The target is a putative phosphopantetheinyl transferase from Mobilicoccus.

Target sequence: MCPVNEPACDEVHVYSTSTDFAPWADHLLDDVERGTLATLHRARDRAGYVSAHTLLRYALARHAGVPEAEQRFHRRCVLCGGPHGKPRLVPPGLSPTDALMADPGTPHVNLSYTGDRIVLALCADRPVGIDVERWDGTSFAGFASVALTPAEARELLEFDVAEREVARAVWWCRKEAVLKATGHGLRVDARRLRVTAPDHPPALLDWTDEAVPRPTVTMADLPVRGRYTAALAVAGDAPFAVRLHEVSAFTDTES

Starting binder: MKEIDYLSDVPASSLKVLLMRYFSERGLDEAPEEVLTLNKEELRAIMEEYDISIFIDGYFLKIKE

Here is the predicted structure of the unmutated complex.
């Protein structure tokens, strides 16, 4: 983290809201998003999707100066080239498919949403990964065998039984944040990285994947309302400051 | 446009966590007991059996239904 008496350092803006933020705002979504939305049949899932993707636009309007309804996105997956990668805002006047081979120069963003909670991280110059998890989202039998290293599984057993539900969620959340911050996180099995136990500050401790190089990341825990946990990972080892924004309702007077 | 093969790009741990969460939420813990030991082809068969579809939202895996 940045010392308070030093020159400005990188800022990571973290927005947090609920699925009530903008469940009505599907008119803002583009054709890719509308295609996904059409496949979601539960009202809760639709509300979460529309609100999350509106929160993305809300934040970018404030940091990149492009009104929500005018934003266009590049979503190239670095693994396969398909349209399911992390979204990047396309600068005005450029085509999403033609002008930007690798880096559009706009802020890095990452979304996560589960239950009724939505979080978004935004950083001008550094890739970010953010994750939010319900405390009970990893409570199934066998979670440790598929998601934790042997060392982490042993550390889990040192927690009181009543604390293990949240502990598993924190471990998973931290791992997901790291994996989402990298360009190749979708290919790395959770058992091939080790993060700090929940009672310690978040950090990447070990990386045993042979195909994807170990990323350099700096991490932070994030406060979140309700029975959720959230984690942030930011590419590189430079200090950063977190700026928290809790927002309650989207207002669209001229949509 | 080419169809994207999500299973070739998704780690088994992520898919297993997602599926176990799906089954636990619906009280189906006993039916997919072996999911934790399956390879990706076998997981695809389970997904077909239960009519489960996934999507990726900025490297975030979600169930469609």
């Amino acid at each position: 983290m940045c010392p308070v008496n030093e020159p400005a350092c990188d800022e990571v803006h973290v927005y947090s809201t609920s699925t009530d933020f903008a469940p009505w705002a599907d008119h803002l979504l583009d054709d890719v998003e509308r295609g996904t939305l059409a496949t979601l049949h539960r009202a809760r899932d639709r509300a979460g999707y529309v609100s999350a993707h509106t929160l993305l636009r809300y934040a970018l309007a404030r940091h990149a100066g492009v009104p929500e309804a005018e934003q266009r996105f590049h979503r190239r997956c670095v693994l396969c080239g398909g349209p399911h990668g992390k979204p990047r805002l396309v600068p005005p006047g450029l085509s999403p498919t033609d002008a930007l081979m690798a880096d559009p120069g706009t802020p890095h963003v990452n979304l996560s949403y589960t239950g009724d909670r939505i979080v978004l991280a935004l950083c001008a110059d550094r890739p970010v990964g953010i994750d939010v998890e319900r405390w009970d989202g990893t409570s199934f039998a066998g979670f440790a065998s598929v998601a934790l290293t042997p060392a982490e599984a042993r550390e889990l057993l040192e927690f009181d039984v009543a604390e293990r539900e949240v502990a598993r969620a924190v471990w998973w959340c931290r791992k997901e944040a790291v994996l989402k911050a990298t360009g190749h996180g979708l290919r790395v099995d959770a058992r091939r990285l080790r993060v700090t136990a929940p009672d310690h500050p978040p950090a990447l401790l070990d990386w045993t994947d042979e195909a994807v190089p170990r990323p350099t990341v700096t991490m932070a825990d994030l406060p979140v309302r309700g029975r959720y946990t959230a984690a942030l990972a930011v590419a590189g080892d430079a200090p950063f400051a977190v700026r928290l924004h809790e927002v309650s309702a989207f207002t669209d007077t001229e949509s | 446009m080419k169809e994207i093969d999500y299973l070739s790009d998704v780690p088994a741990s992520s898919l297993k966590v997602l599926l176990m969460r799906y089954f636990s939420e619906r009280g189906l813990d006993e039916a997919p007991e072996e999911v934790l030991t399956l390879n990706k082809e076998e997981l695809r068969a389970i997904m077909e059996e239960y009519d489960i579809s996934i999507f990726i939202d900025g490297y975030f895996l979600k169930i469609k239904e």

All structures and outcomes are computed rather than measured, with each effect taken from a comparison of predicted interfaces.

## Step 1

p.Ala12Leu + p.Phe60Tyr scores level with the starting design, which remains the template. Binder position 12 only grazes target Asp189 either way. On the binder's second strand, Tyr60 keeps the packing against target Tyr113 and Lys180 and adds a hydrogen bond to the Tyr113 backbone, without evident benefit.

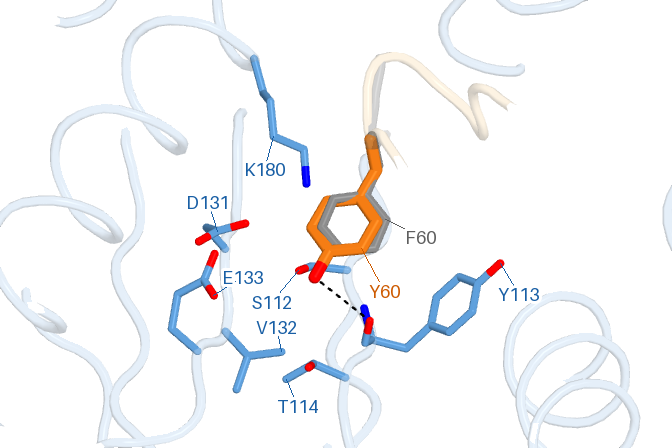
p.Phe60Tyr near target Tyr113 and Lys180, with the old side chain gray, the new one orange and target residues blue. In every panel, a dashed line is a polar contact in that particular model; some don't hold up in repeat predictions, and the text doesn't count them.

## Step 2

With p.Tyr6Trp + p.Arg21Tyr, predicted binding is weaker. Binder loop residue 6 leaves target His84. In the binder's first helix, Tyr21 replaces a salt bridge to target Glu133 with a neutral hydrogen bond and loses the bond to the Gly137 backbone. The missing charge is a plausible cause, though neither mutation is isolated.

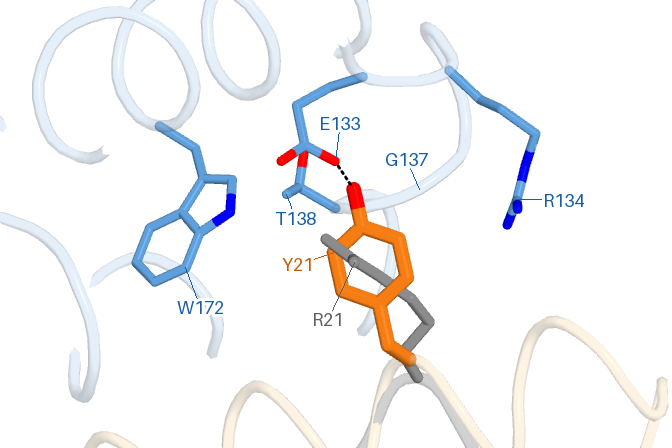
p.Arg21Tyr near target Glu133, Gly137 and Thr138.

## Step 3

p.Ala12Arg + p.Lys62Arg scores below the template. Binder Arg12 hardly reaches target Asp189, while Arg62, on the second strand, packs against target Tyr113 and bonds to its backbone just as lysine does. The contacts do not explain the decline.

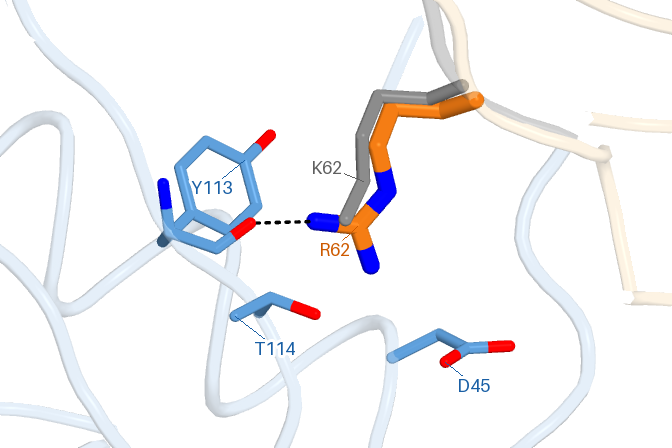
p.Lys62Arg beside target Tyr113 and Thr114.

## Step 4

Predicted binding is much weaker for p.Asp9Val + p.Ser13Trp + p.Asp57Tyr, and the binder can no longer be placed reliably. In the template, binder Asp9 is peripheral, but Ser13 hydrogen-bonds to target Asp189 and Ala190, and Asp57 to target His53 and Tyr113. Bulky aromatics may not fit these polar sites.

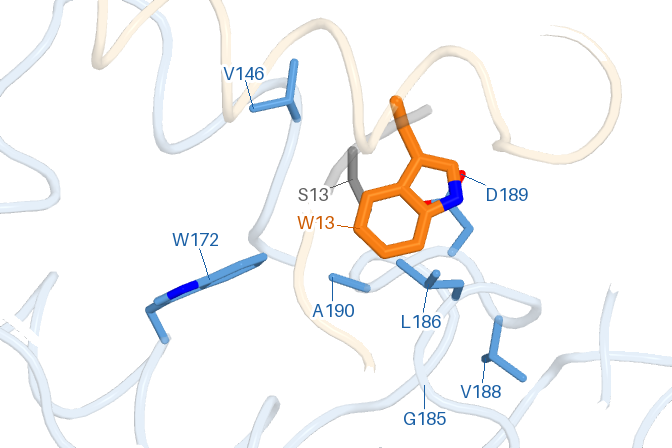
p.Ser13Trp, with target Val146, Asp189 and Ala190.

## Step 5

p.Ile4Thr + p.Tyr6Trp + p.Leu36Tyr leaves predicted binding essentially unchanged. Binder Thr4 gives up the packing around target Cys80 and His84, while Trp6 touches both. In the binder's second helix, Tyr36 exchanges target Val146 for Ala141. Tryptophan 6 is tolerated here, which points toward position 21 as the cause in step 2.

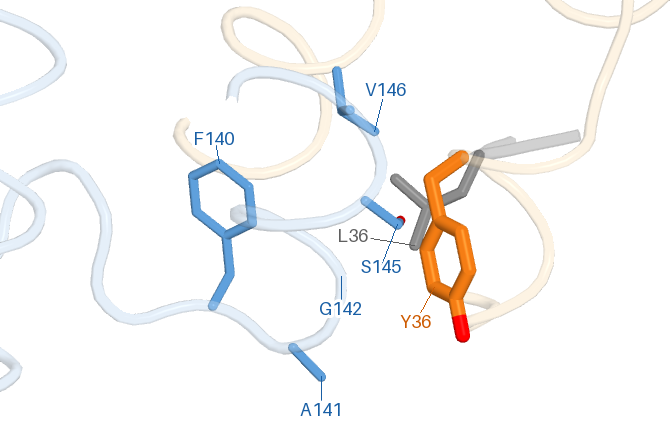
p.Leu36Tyr near target Ala141, Gly142 and Val146.

## Step 6

Alone, p.Leu36Val scores on a par with the template. The shorter binder side chain still reaches target Gly142 and Val146, suggesting that this site has little preference for size.

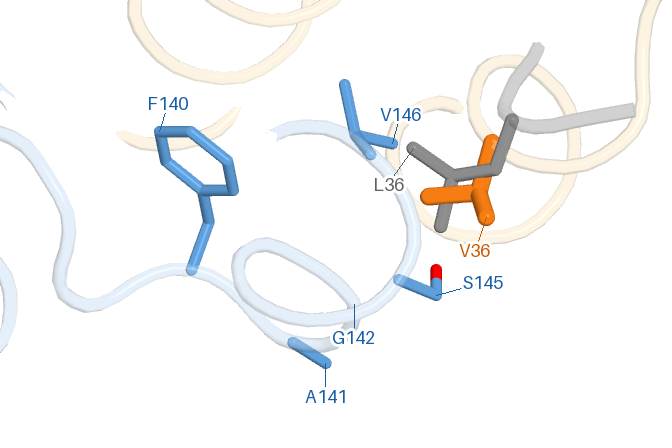
p.Leu36Val near target Gly142 and Val146.

## Step 7

No clear change follows p.Pro11Glu + p.Ser24Thr. Replacing proline frees a backbone NH in the binder's loop, and Glu11 forms a main-chain hydrogen bond with target Leu186. Its charge, however, lies near target Asp189, which may offset that gain. Binder Thr24 only brushes target Phe140.

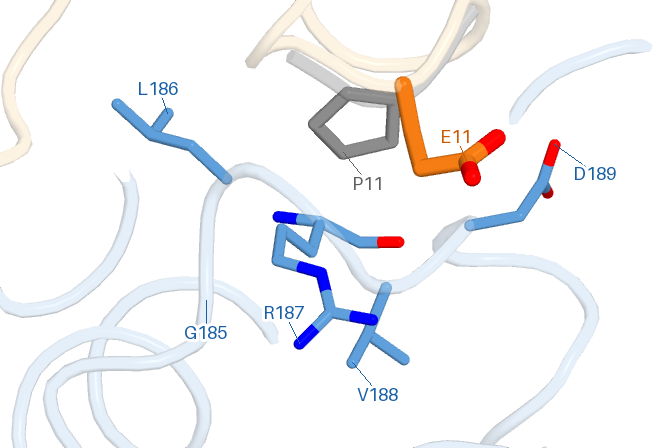
p.Pro11Glu alongside target residues Leu186 to Asp189.

## Step 8

For p.Ser13Asn + p.Arg21His, predicted binding is weaker, and the binder shifts position. Binder Asn13 still hydrogen-bonds to target Asp189 but releases Ala190. Binder His21 keeps the bond to the target Gly137 backbone and loses the Glu133 salt bridge. That loss, shared with step 2, suggests that arginine's reach and charge matter.

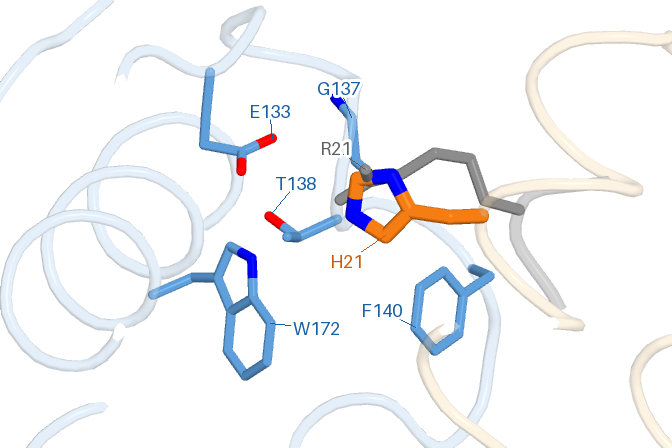
p.Arg21His near target Glu133, Gly137 and Phe140.

## Step 9

p.Pro11Asn scores about the same as the template. Binder Asn11 retains proline's packing and adds hydrogen bonds to the backbone of target Leu186 and Val188. These may merely replace bonds to water.

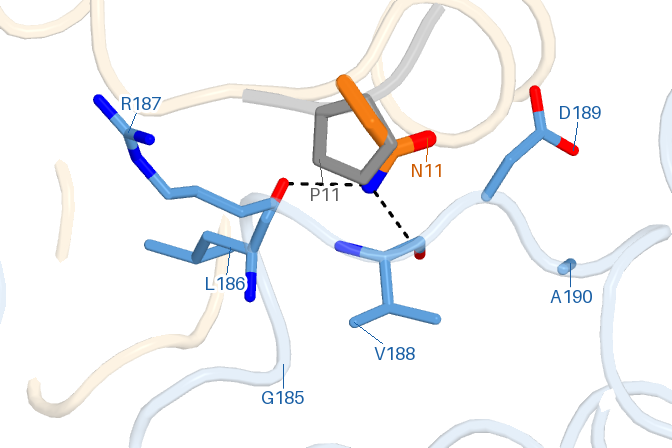
p.Pro11Asn beside target Leu186, Val188 and Asp189.

## Step 10

p.Phe60Glu scores above the template and replaces it. Where phenylalanine only packs against target Tyr113 and Lys180, binder Glu60 forms a salt bridge with Lys180 and hydrogen-bonds to Ser112 and the Tyr113 backbone. Tyrosine also bonds to that backbone without a gain, so the charge pairing probably matters, outweighing repulsion from nearby target Asp131.

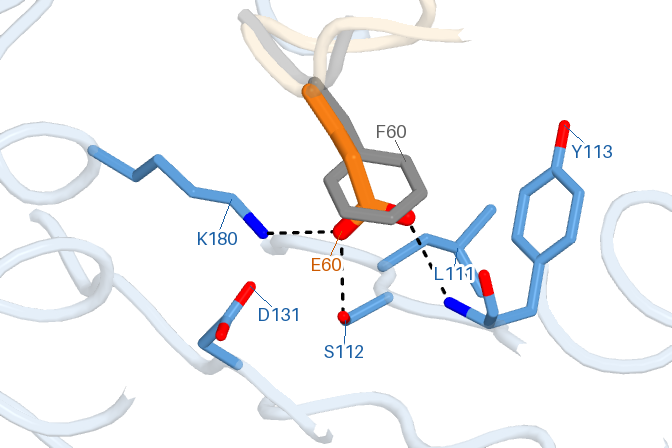
p.Phe60Glu among target Ser112, Tyr113, Asp131 and Lys180.

## Step 11

With p.Pro11Ser + p.Ser24Tyr, predicted binding is stronger, and both mutations enter the template. Binder Ser11 hydrogen-bonds to the target Leu186 backbone. Tyr24, in the binder's first helix, packs against target Ser139 and Phe140, where serine makes no lasting contact. Because similar bonds from position 11 bring no gain in steps 7 and 9, the aromatic packing is the likelier contributor, although it is not tested alone.

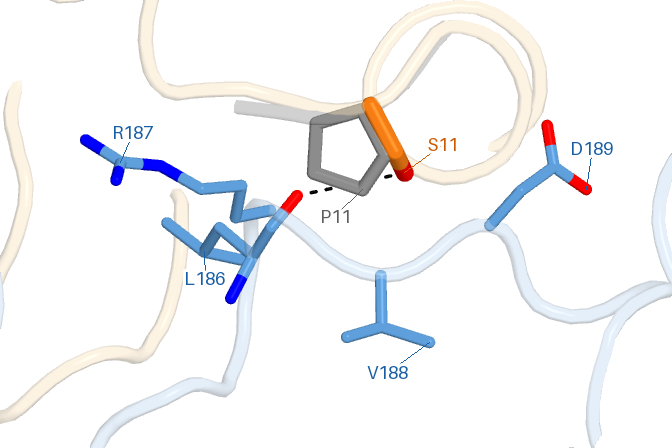
p.Pro11Ser beside target Leu186, Arg187 and Asp189.

## Step 12

p.Val17Asp + p.Asp57Ser + p.Glu65Tyr scores far below the template, with no dependable binding arrangement. Binder Val17 normally sits against target Phe140, Phe143 and Trp172, an aromatic patch ill suited to a charge. The mutations also remove binder Asp57, which bonds to target His53 and Tyr113, and the terminal Glu65, which pairs with target Arg42. Any of these could contribute.

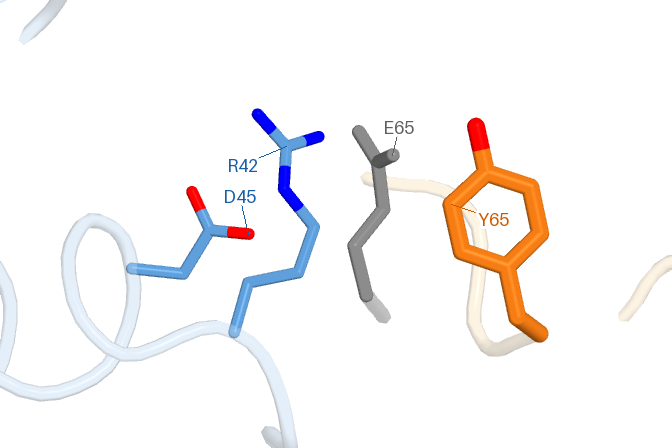
p.Glu65Tyr near target Arg42 and Asp45, with the variant laid onto the earlier design's pose.

## Step 13

Predicted binding holds steady with p.Ser14Thr. Both side chains at this position in the binder's first helix only skim target Trp172 and Glu176, so the extra methyl group appears to add little.

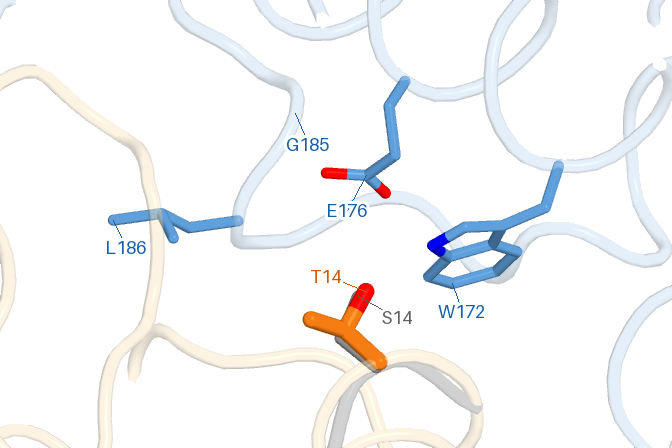
p.Ser14Thr near target Trp172 and Glu176.

## Step 14

p.Ile4Glu + p.Met20Ser + p.Tyr59Asp scores level with the template. Binder position 4 is marginal before and after, and Ser20 still touches target Phe140. In the loop between the binder's strands, Asp59 trades tyrosine's packing on target Cys77, Gly85 and Lys86 for a hydrogen bond to Asn110 and a salt bridge with Lys180. Binder Asp9 meanwhile loses its salt bridge to target Arg187, so gains and losses may cancel.

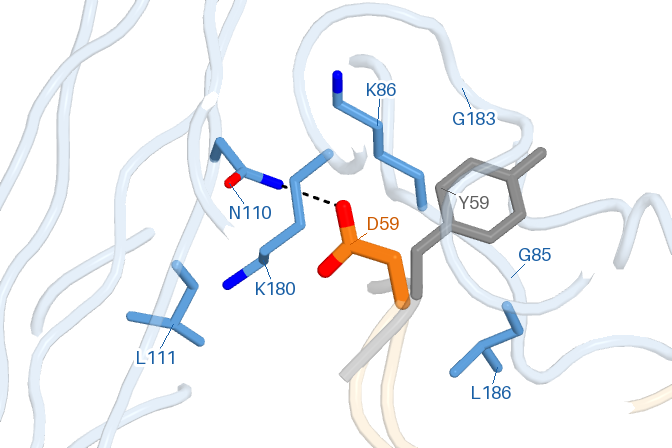
p.Tyr59Asp near target Lys86, Asn110 and Lys180.

## Step 15

The combination p.Ser13Asn + p.Ser14Leu + p.Tyr59Asp makes no appreciable difference. Binder Asn13 bonds to target Asp189 instead of Ala190, Leu14 gains packing against target Trp172 and Leu186, and Asp59 again engages target Asn110 and Lys180. The tolerance of Asn13 here further implicates position 21 in step 8.

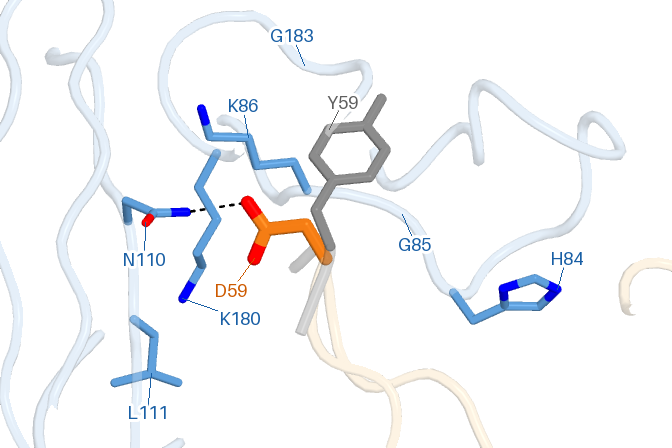
p.Tyr59Asp near target His84, Asn110 and Lys180.

## Step 16

p.Ala12Asp + p.Pro32Val + p.Tyr59Asp scores above the template and takes its place. Binder Asp12 remains at the fringe, and Asp59 repeats its contacts with target Asn110 and Lys180. Val32, in the binder's second helix, packs against target Phe140, which proline does not steadily touch, and binder Met20 and Arg21 gain packing nearby. Since the other Asp59 combinations give no gain, fuller coverage of Phe140 is a plausible explanation, but no mutation is isolated.

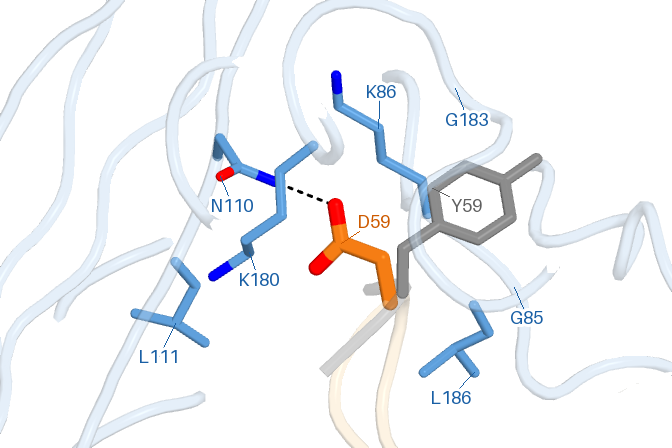
p.Tyr59Asp with target Gly85, Asn110 and Lys180.

## Step 17

For p.Tyr6Glu, predicted binding is comparable, and the template stands. Binder Glu6 keeps contact with target Cys80 and trades packing on Leu79 for a hydrogen bond to His84, apparently an even exchange.

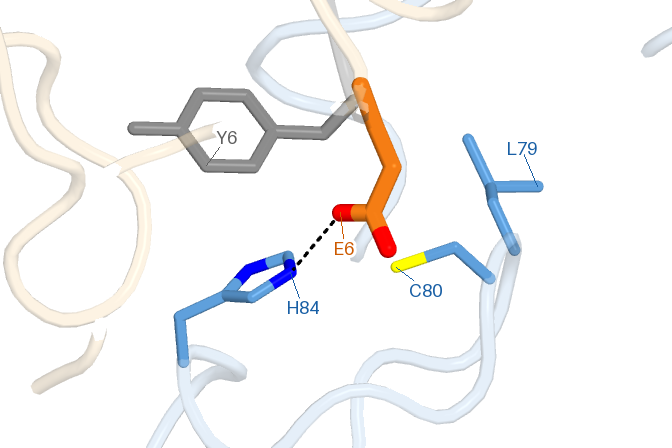
p.Tyr6Glu near target Leu79, Cys80 and His84.

## Final design and target preferences

The best design is that of step 16, carrying p.Pro11Ser + p.Ala12Asp + p.Ser24Tyr + p.Pro32Val + p.Tyr59Asp + p.Phe60Glu. It scores far above the start, and its interface is predicted with confidence.

Final binder: MKEIDYLSDVSDSSLKVLLMRYFYERGLDEAVEEVLTLNKEELRAIMEEYDISIFIDGDELKIKE

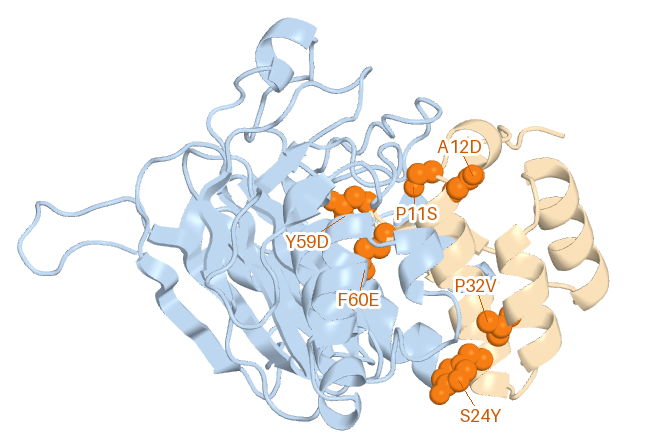
The whole final complex, with the target pale blue, the binder pale orange and side chains that differ from the start as orange spheres.

The predictions favor nonpolar and aromatic coverage of target Phe140, supplied by binder Val17, Met20, Tyr24 and Val32, with Val17 also meeting target Phe143 and Trp172. Beside this patch, they favor arginine at binder position 21, paired with target Glu133.

The binder's strands combine packing, from Phe55 and Ile56, with acidic side chains. Glu60, facing target Lys180 and Ser112, is the best-supported gain, while Asp59 is compatible but of uncertain benefit. Asp57 appears worth keeping for its bonds to target His53 and Tyr113, as does a small polar residue at binder position 13, next to target Asp189.

Binder positions 4, 6, 11, 14 and 36 tolerate varied side chains, and extra hydrogen bonds there bring no clear gain by themselves. The predictions argue against replacing Arg21 or Asp57, adding a charge at position 17, or placing a bulky ring at position 13, although each of these warnings rests on combined mutations.